The target is a truncated beta-1,3-galactosyltransferase from Campylobacter, possibly a single domain of it: MPKISIILPTFNVEKYIAKALESCINQSFKDIEIIVVDDCGSDKSIDIAKEYAKKDDRIKIIHNEENLNF

The starting binder was a 126-residue nanobody: QVQLVESGGGLVQAGGSLRLSCAVSGRTIILYNLGWFRQAPGKEREFVAGIIVLRGKTYVADSAKGRFTISRDNAKNSVYLQMDSLKPEDTALYYCAAKTMRVYSGEGDEPSRVYWGQGTQVTVSS

The two are predicted to dock like this:
């Protein structure tokens, strides 16, 4: 399990998400996970994040659920 | 692989308290909805309390409201059930359960799965 989890809340940030992810990816400390929280925006933010996730397995995108389910 | 290990069960007098722990290995609990369920002999498994870990939002079944509190410790990758004012009808095998939030990784959407622990016995004597 990674030592540090970086949480990136993501809502309509298509202009910034790539730079934010590159900043996380390029850190010297590599034992991290990068959790992109899909807050259900309407722009290309999550599409961009998915492309980064394909290139770096430390990146995961989760959908922000409002209700508990099992 | 995700593994859930419950602890903290035991025998307690009515009116007493117990704290159950669920230690999660394999993945960060932030990716999960976690909950406590219980099953008494001859009864169906029932929901007790749950938490959407990412949001910190908690839910408690009506039978346990005001008496039980669910909490988390992200650093220990653990969830807890504080049980106060225990009654004989709380006697059951208590299970921790985890269900993945919808997750996309570089390999695509991950299947949603429910993981269960082995259970820890709580016995409340009158």
């Amino acid at each position: 399990m990674p030592k540090i989890s970086i949480i990136l809340p993501t809502f309509n940030v298509e202009k910034y998400i790539a730079k934010a992810l590159e900043s996380c990816i390029n850190q010297s400390f590599k034992d991290i996970e990068i959790i992109v929280v899909d807050d259900c925006g309407s722009d290309k933010s999550i599409d961009i994040a998915k492309e980064y996730a394909k290139k770096d397995d430390r990146i995961k995108i989760i959908h922000n659920e409002e209700n508990l389910n099992f | 692989q995700v593994q859930l290990v419950e602890s903290g069960g035991g025998l307690v007098q009515a009116g007493g308290s117990l704290r159950l722990s669920c230690a999660v290995s394999g993945r960060t609990i932030i990716l999960y909805n976690l909950g406590w369920f219980r099953q008494a002999p001859g009864k169906e498994r029932e929901f007790v309390a749950g938490i959407i870990v990412l949001r910190g939002k908690t839910y408690v079944a009506d039978s346990a409201k005001g008496r039980f509190t669910i909490s988390r410790d992200n650093a220990k990758n653990s969830v807890y059930l504080q049980m106060d004012s225990l009654k004989p009808e709380d006697t059951a095998l208590y299970y921790c359960a985890a269900k993945t939030m919808r997750v996309y990784s570089g390999e695509g959407d991950e299947p949603s799965r429910v993981y269960w622990g082995q259970g820890t016995q709580v016995t409340v004597s009158s």

The site spans the target's strand residues I7, I35, V37 and I59 to H63, a helix carrying K50, A53 and K54, and the loop from N64 to F70. Numbering is sequential along each chain, with no antibody scheme. Every structure and binding verdict here came from computation, not experiment.

The first mutant was T28->F + L54->I + Y59->L + Y104->R. Binder T28 had grazed the target, L54 rested on target V37 and I62, Y59 on target L68, and Y104 on target K50 and I61. Predicted affinity fell. R104 kept a backbone hydrogen bond to target I61 but stopped packing against it, and L59 lost tyrosine's bond to the target's E66 backbone. Either loss may have mattered.

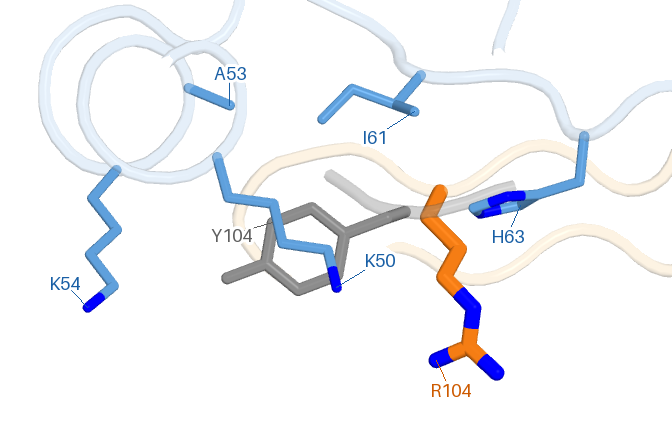
Y104->R near target K50, I61 and H63, with the old side chain gray, the new one orange and target residues blue. These views use one predicted model apiece and draw its polar contacts as dashes; the description keeps to bonds found in a majority of the models.

Next came L31->Y + Y104->L, replacing a CDR1 leucine that lay on target I35 and I62, and the same CDR3 tyrosine. This mutant was predicted to bind more weakly. Y31 kept its contacts and added a hydrogen bond to target E33, but L104 no longer packed against target I61, suggesting that the ring covered this surface better.

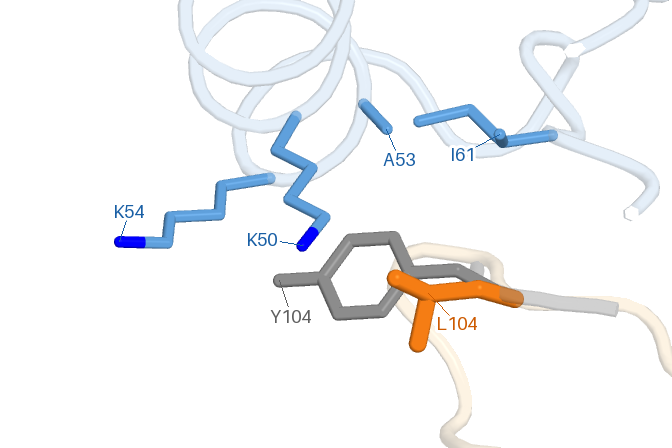
Y104->L beside target K50 and I61.

T28->R + I30->V altered CDR1, where T28 skimmed the target's N-terminal region and I30 leaned on target I7. Predicted affinity hardly moved. R28 hydrogen-bonded to target S5 and the backbone of P2 and K3, while the shorter V30 withdrew from I7. Gain and loss may have cancelled.

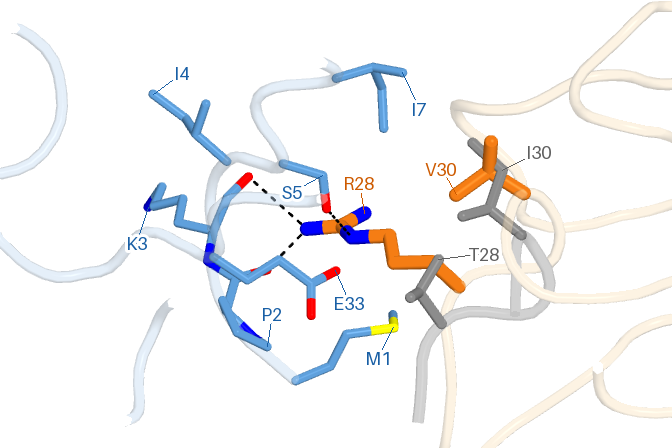
T28->R + I30->V near target P2, K3, S5 and I7.

In R55->N + Y104->E + S105->V + G106->V, the old R55 had hydrogen-bonded to target N64, Y104 had lain on target K50 and I61, and the other two had brushed the helix region. The combination was computed to be unfavorable. No reliable pose emerged, so contacts cannot explain the result.

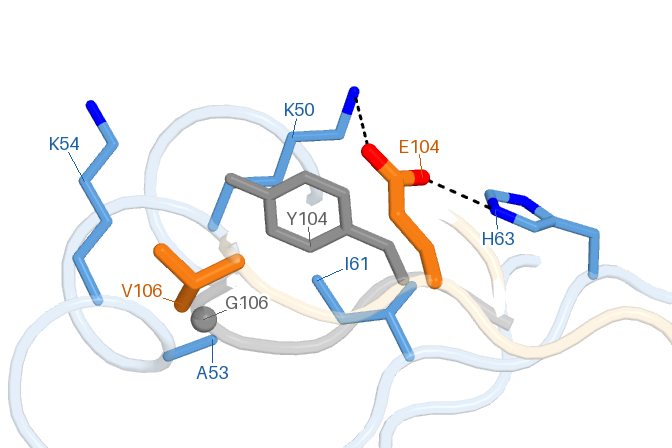
Y104->E and G106->V with target K50, A53, K54 and I61.

T28->K + L34->Y changed two marginal CDR1 residues, the second just reaching target F70. The score was essentially level. Both replacements stayed marginal, and the starting design remained the current lead.

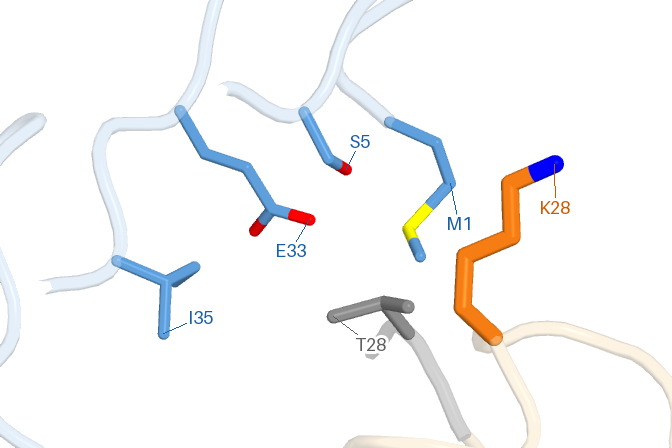
T28->K near target M1, S5, E33 and I35.

I30->L + R55->K + G106->R + D109->E replaced residues touching target I7, N64 and, faintly, K54, along with an aspartate that had no stable partner. Predicted affinity rose, making this the current lead. L30 had no consistent contact, but three salt bridges appeared: binder K55 to target D39, R106 to target D57, and E109 to target K50. R106 also bonded to the target's K54 backbone. Complementary charge plausibly helped, though no substitution was tested alone.

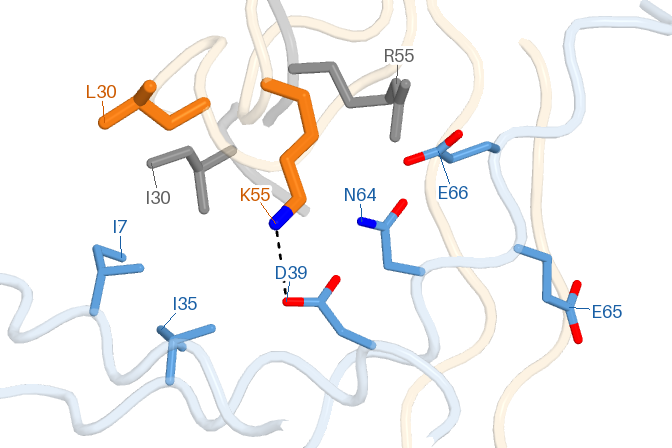
R55->K and I30->L with target I7, D39, N64 and E66.

G35->N + A97->R + Y104->R + V114->F enlarged three residues near target F70 and replaced the tyrosine lying on target K50, A53 and I61. Predicted affinity was far lower. None of the enlarged residues packed well on F70, and binder K99 lost its hold there. R104 put a positive charge beside target K50, whose salt bridge with binder E109 vanished. Crowding and repulsion are both plausible causes.

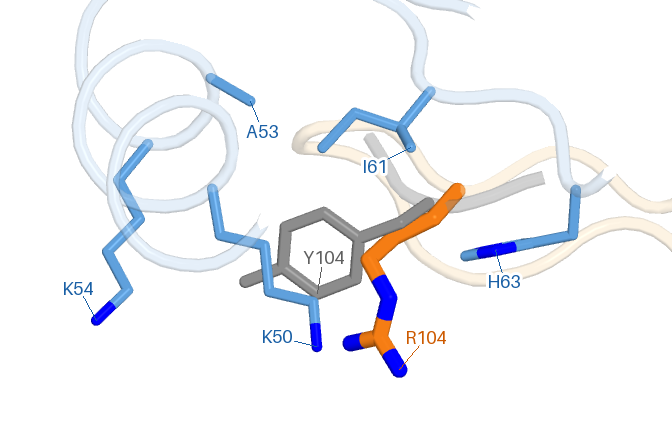
Y104->R beside target K50, A53 and I61.

The single substitution V103->T changed a CDR3 residue resting against target K60. It was computed to be about neutral and was not kept. Threonine made only glancing contact, so valine's packing seemed dispensable or was offset by small gains elsewhere.

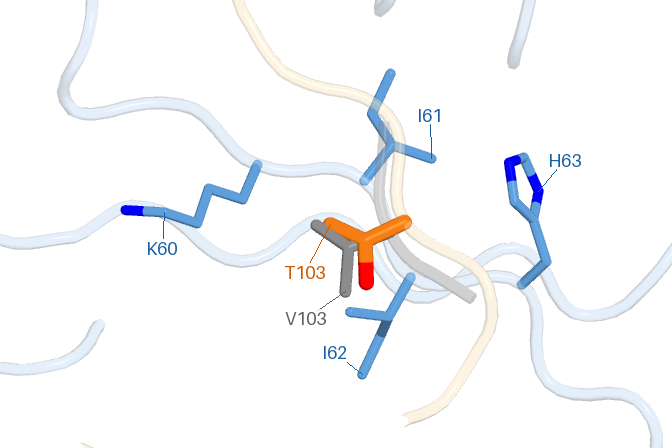
V103->T along target K60 to H63.

In CDR2, G50->D + I52->M replaced a glycine just reaching target L68 and an isoleucine lying on target E66 and L68. Predicted affinity stayed about the same, and so the current lead stood. D50 met target F70 while M52 lost regular contact, apparently an even trade.

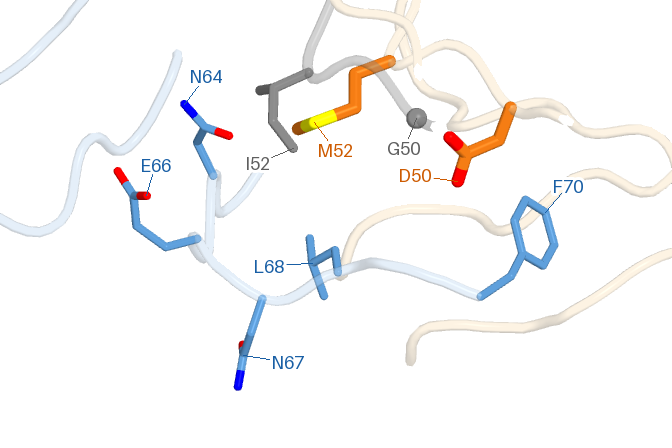
I52->M and G50->D near target E66, L68 and F70.

M101->S + R113->V changed a CDR3 methionine lying on target I62 and N64 and an arginine with no settled contact. The mutant was superior by the score and became the current lead. S101 still touched I62, V113 stayed clear, and binder N33 reached target F70, but the E109 salt bridge dropped out. These contacts do not readily explain the gain.

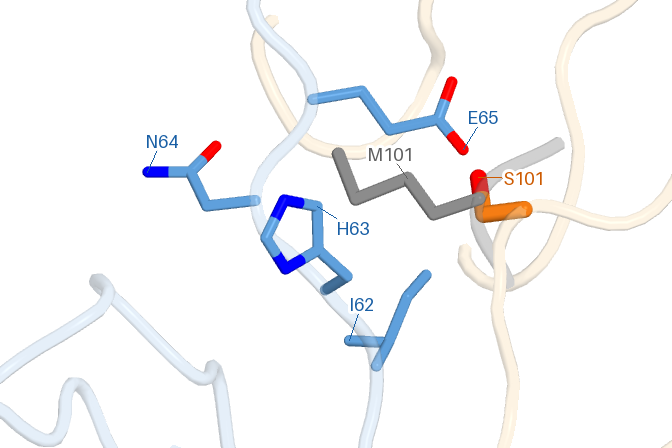
M101->S beside target I62, H63 and N64.

L54->I, earlier one of a group, was then tried alone at the CDR2 position covering target V37 and I62. It was predicted to bind more tightly and was carried forward. Isoleucine kept both contacts and added target I7, which binder L30 now reached too. Branching closer to the backbone probably fitted this hydrophobic patch better.

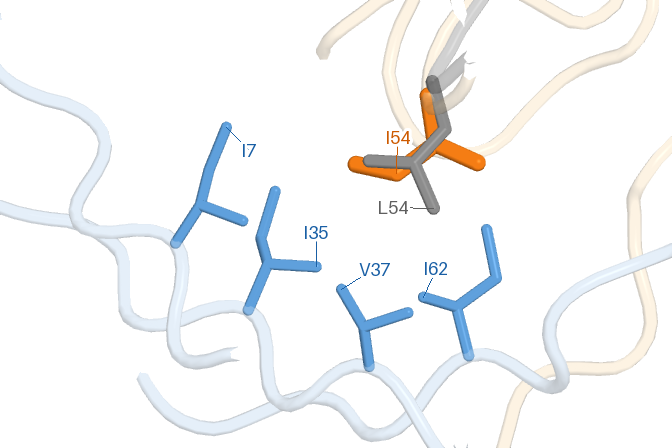
L54->I against target I7, V37 and I62.

Y32->F + R106->Q replaced a CDR1 tyrosine without a lasting contact and the arginine paired with target D57. Predicted affinity was higher, and this became the current lead. F32 remained unengaged. Q106 gave up the salt bridge but kept the bond to the target's K54 backbone and lay against K54 and D57, while binder K55 and K99 gained hydrogen bonds to target N64 and N69. Positive charge at 106 therefore seemed unnecessary.

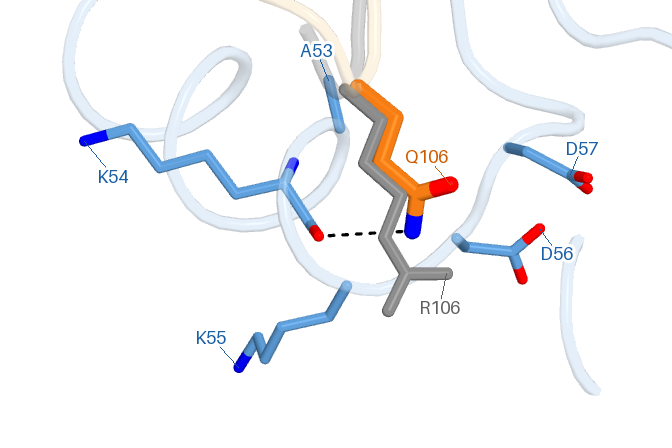
R106->Q beside target K54 and D57.

I54->L + Q106->S restored leucine on the target's I7, V37 and I62 patch and shortened the residue lying on target K54 and D57. Predicted affinity fell. Binder L54 and L30 both lost target I7, mirroring the earlier gain. S106 bonded to D57 instead of the K54 backbone, which may also have contributed.

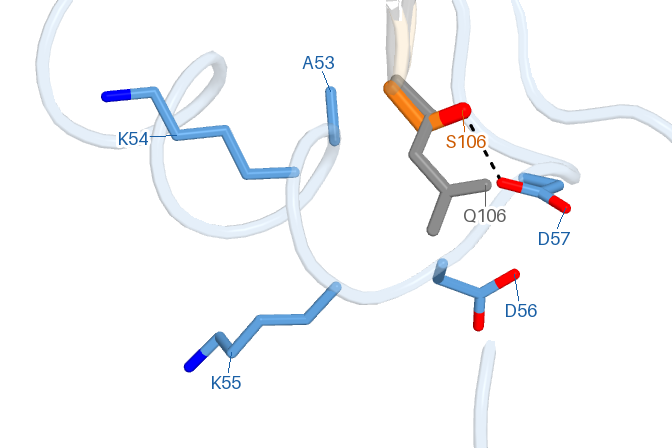
Q106->S beside target K54 and D57.

Y59->P + S101->A replaced residues touching target L68 and I62, respectively. The pair was inferior by the score. P59 still met L68, but A101 only grazed I62, and binder L30 and I54 slipped off target I7. Proline may have distorted its strand and shifted the fit.

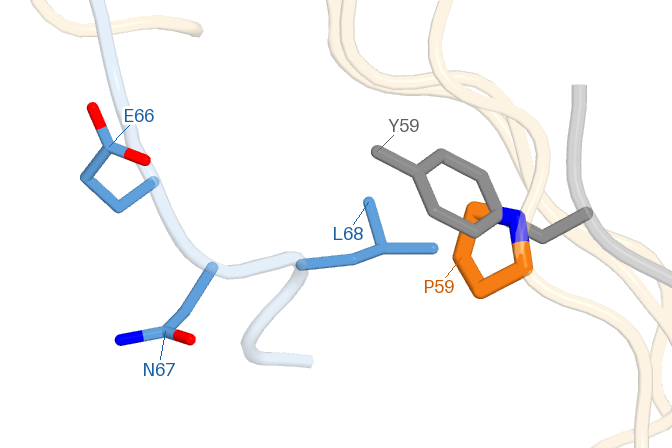
Y59->P near target E66, N67 and L68.

I54->A + Q106->S again changed the residues on the hydrophobic patch and beside target K54. This mutant was predicted to bind far more weakly. A54 scarcely reached the patch, and binder L31 lost target I35 and I62. Since the leucine version also carried S106, the steeper drop points to alanine, probably too small to cover this surface.

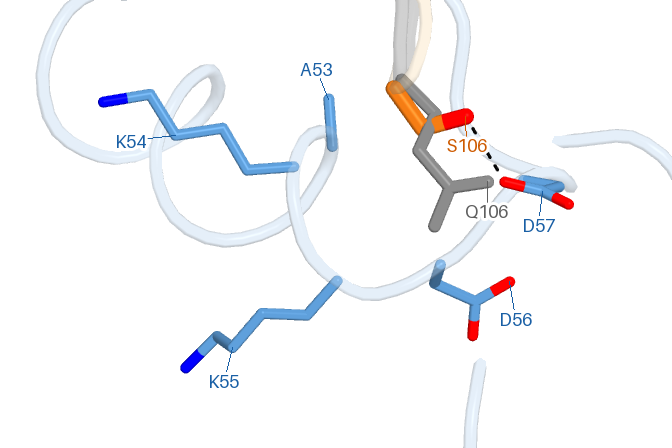
Q106->S with target A53, K54 and D57.

N33->I + K99->L replaced two polar residues: N33 had bonded to target E65 and touched L68, while K99 had bonded to the target's N69 backbone and lain on N69 and F70. Predicted affinity fell sharply. Both replacements packed on F70, but the hydrogen bonds disappeared and binder I52 lost target N67 and L68. Hydrophobic contact apparently could not replace polar anchoring of this loop.

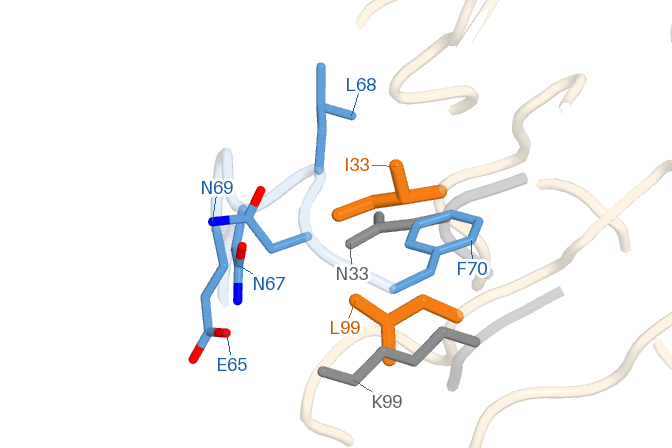
N33->I + K99->L with target E65, L68, N69 and F70.

The best design carried I30->L + Y32->F + L54->I + R55->K + M101->S + G106->Q + D109->E + R113->V. Its modelled interface was confident, and its predicted affinity was far higher than the starting design's: QVQLVESGGGLVQAGGSLRLSCAVSGRTILLFNLGWFRQAPGKEREFVAGIIVIKGKTYVADSAKGRFTISRDNAKNSVYLQMDSLKPEDTALYYCAAKTSRVYSQEGEEPSVVYWGQGTQVTVSS

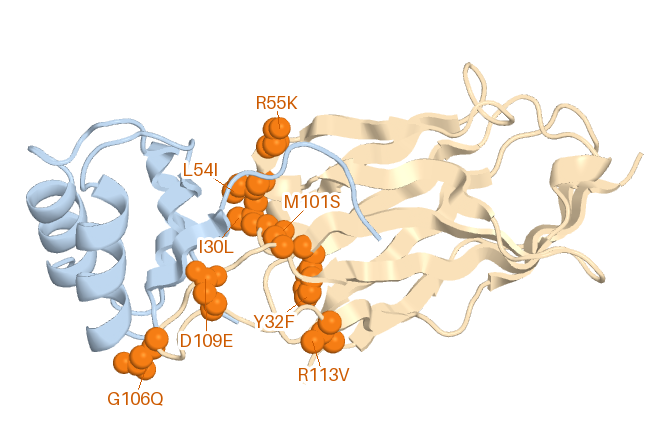
The whole final complex, with the target pale blue, the binder pale orange and side chains that differ from the start as orange spheres.

The predictions favor a binder that covers target I7, I35, V37 and I62 with aliphatic side chains: leucines at 30 and 31 and, most clearly, isoleucine at 54. CDR3 pairs its backbone with target I61 and H63, with Y104 lying across K50, A53 and I61. Every mutant lacking that tyrosine scored worse, though each carried other substitutions. Along the helix, the favored design places Q106 against target K54 and an acidic E109 opposite target K50.

The target's N64 to F70 loop appears to need mixed chemistry, with hydrogen bonds from binder N33, K55 and K99 and packing from F37, F47, I52, Y59 and A97. The predictions argue against shrinking 54 to alanine or making 33 and 99 hydrophobic together. More tentatively, they discourage bulky additions around target F70, positive charge beside target K50, and proline at binder position 59.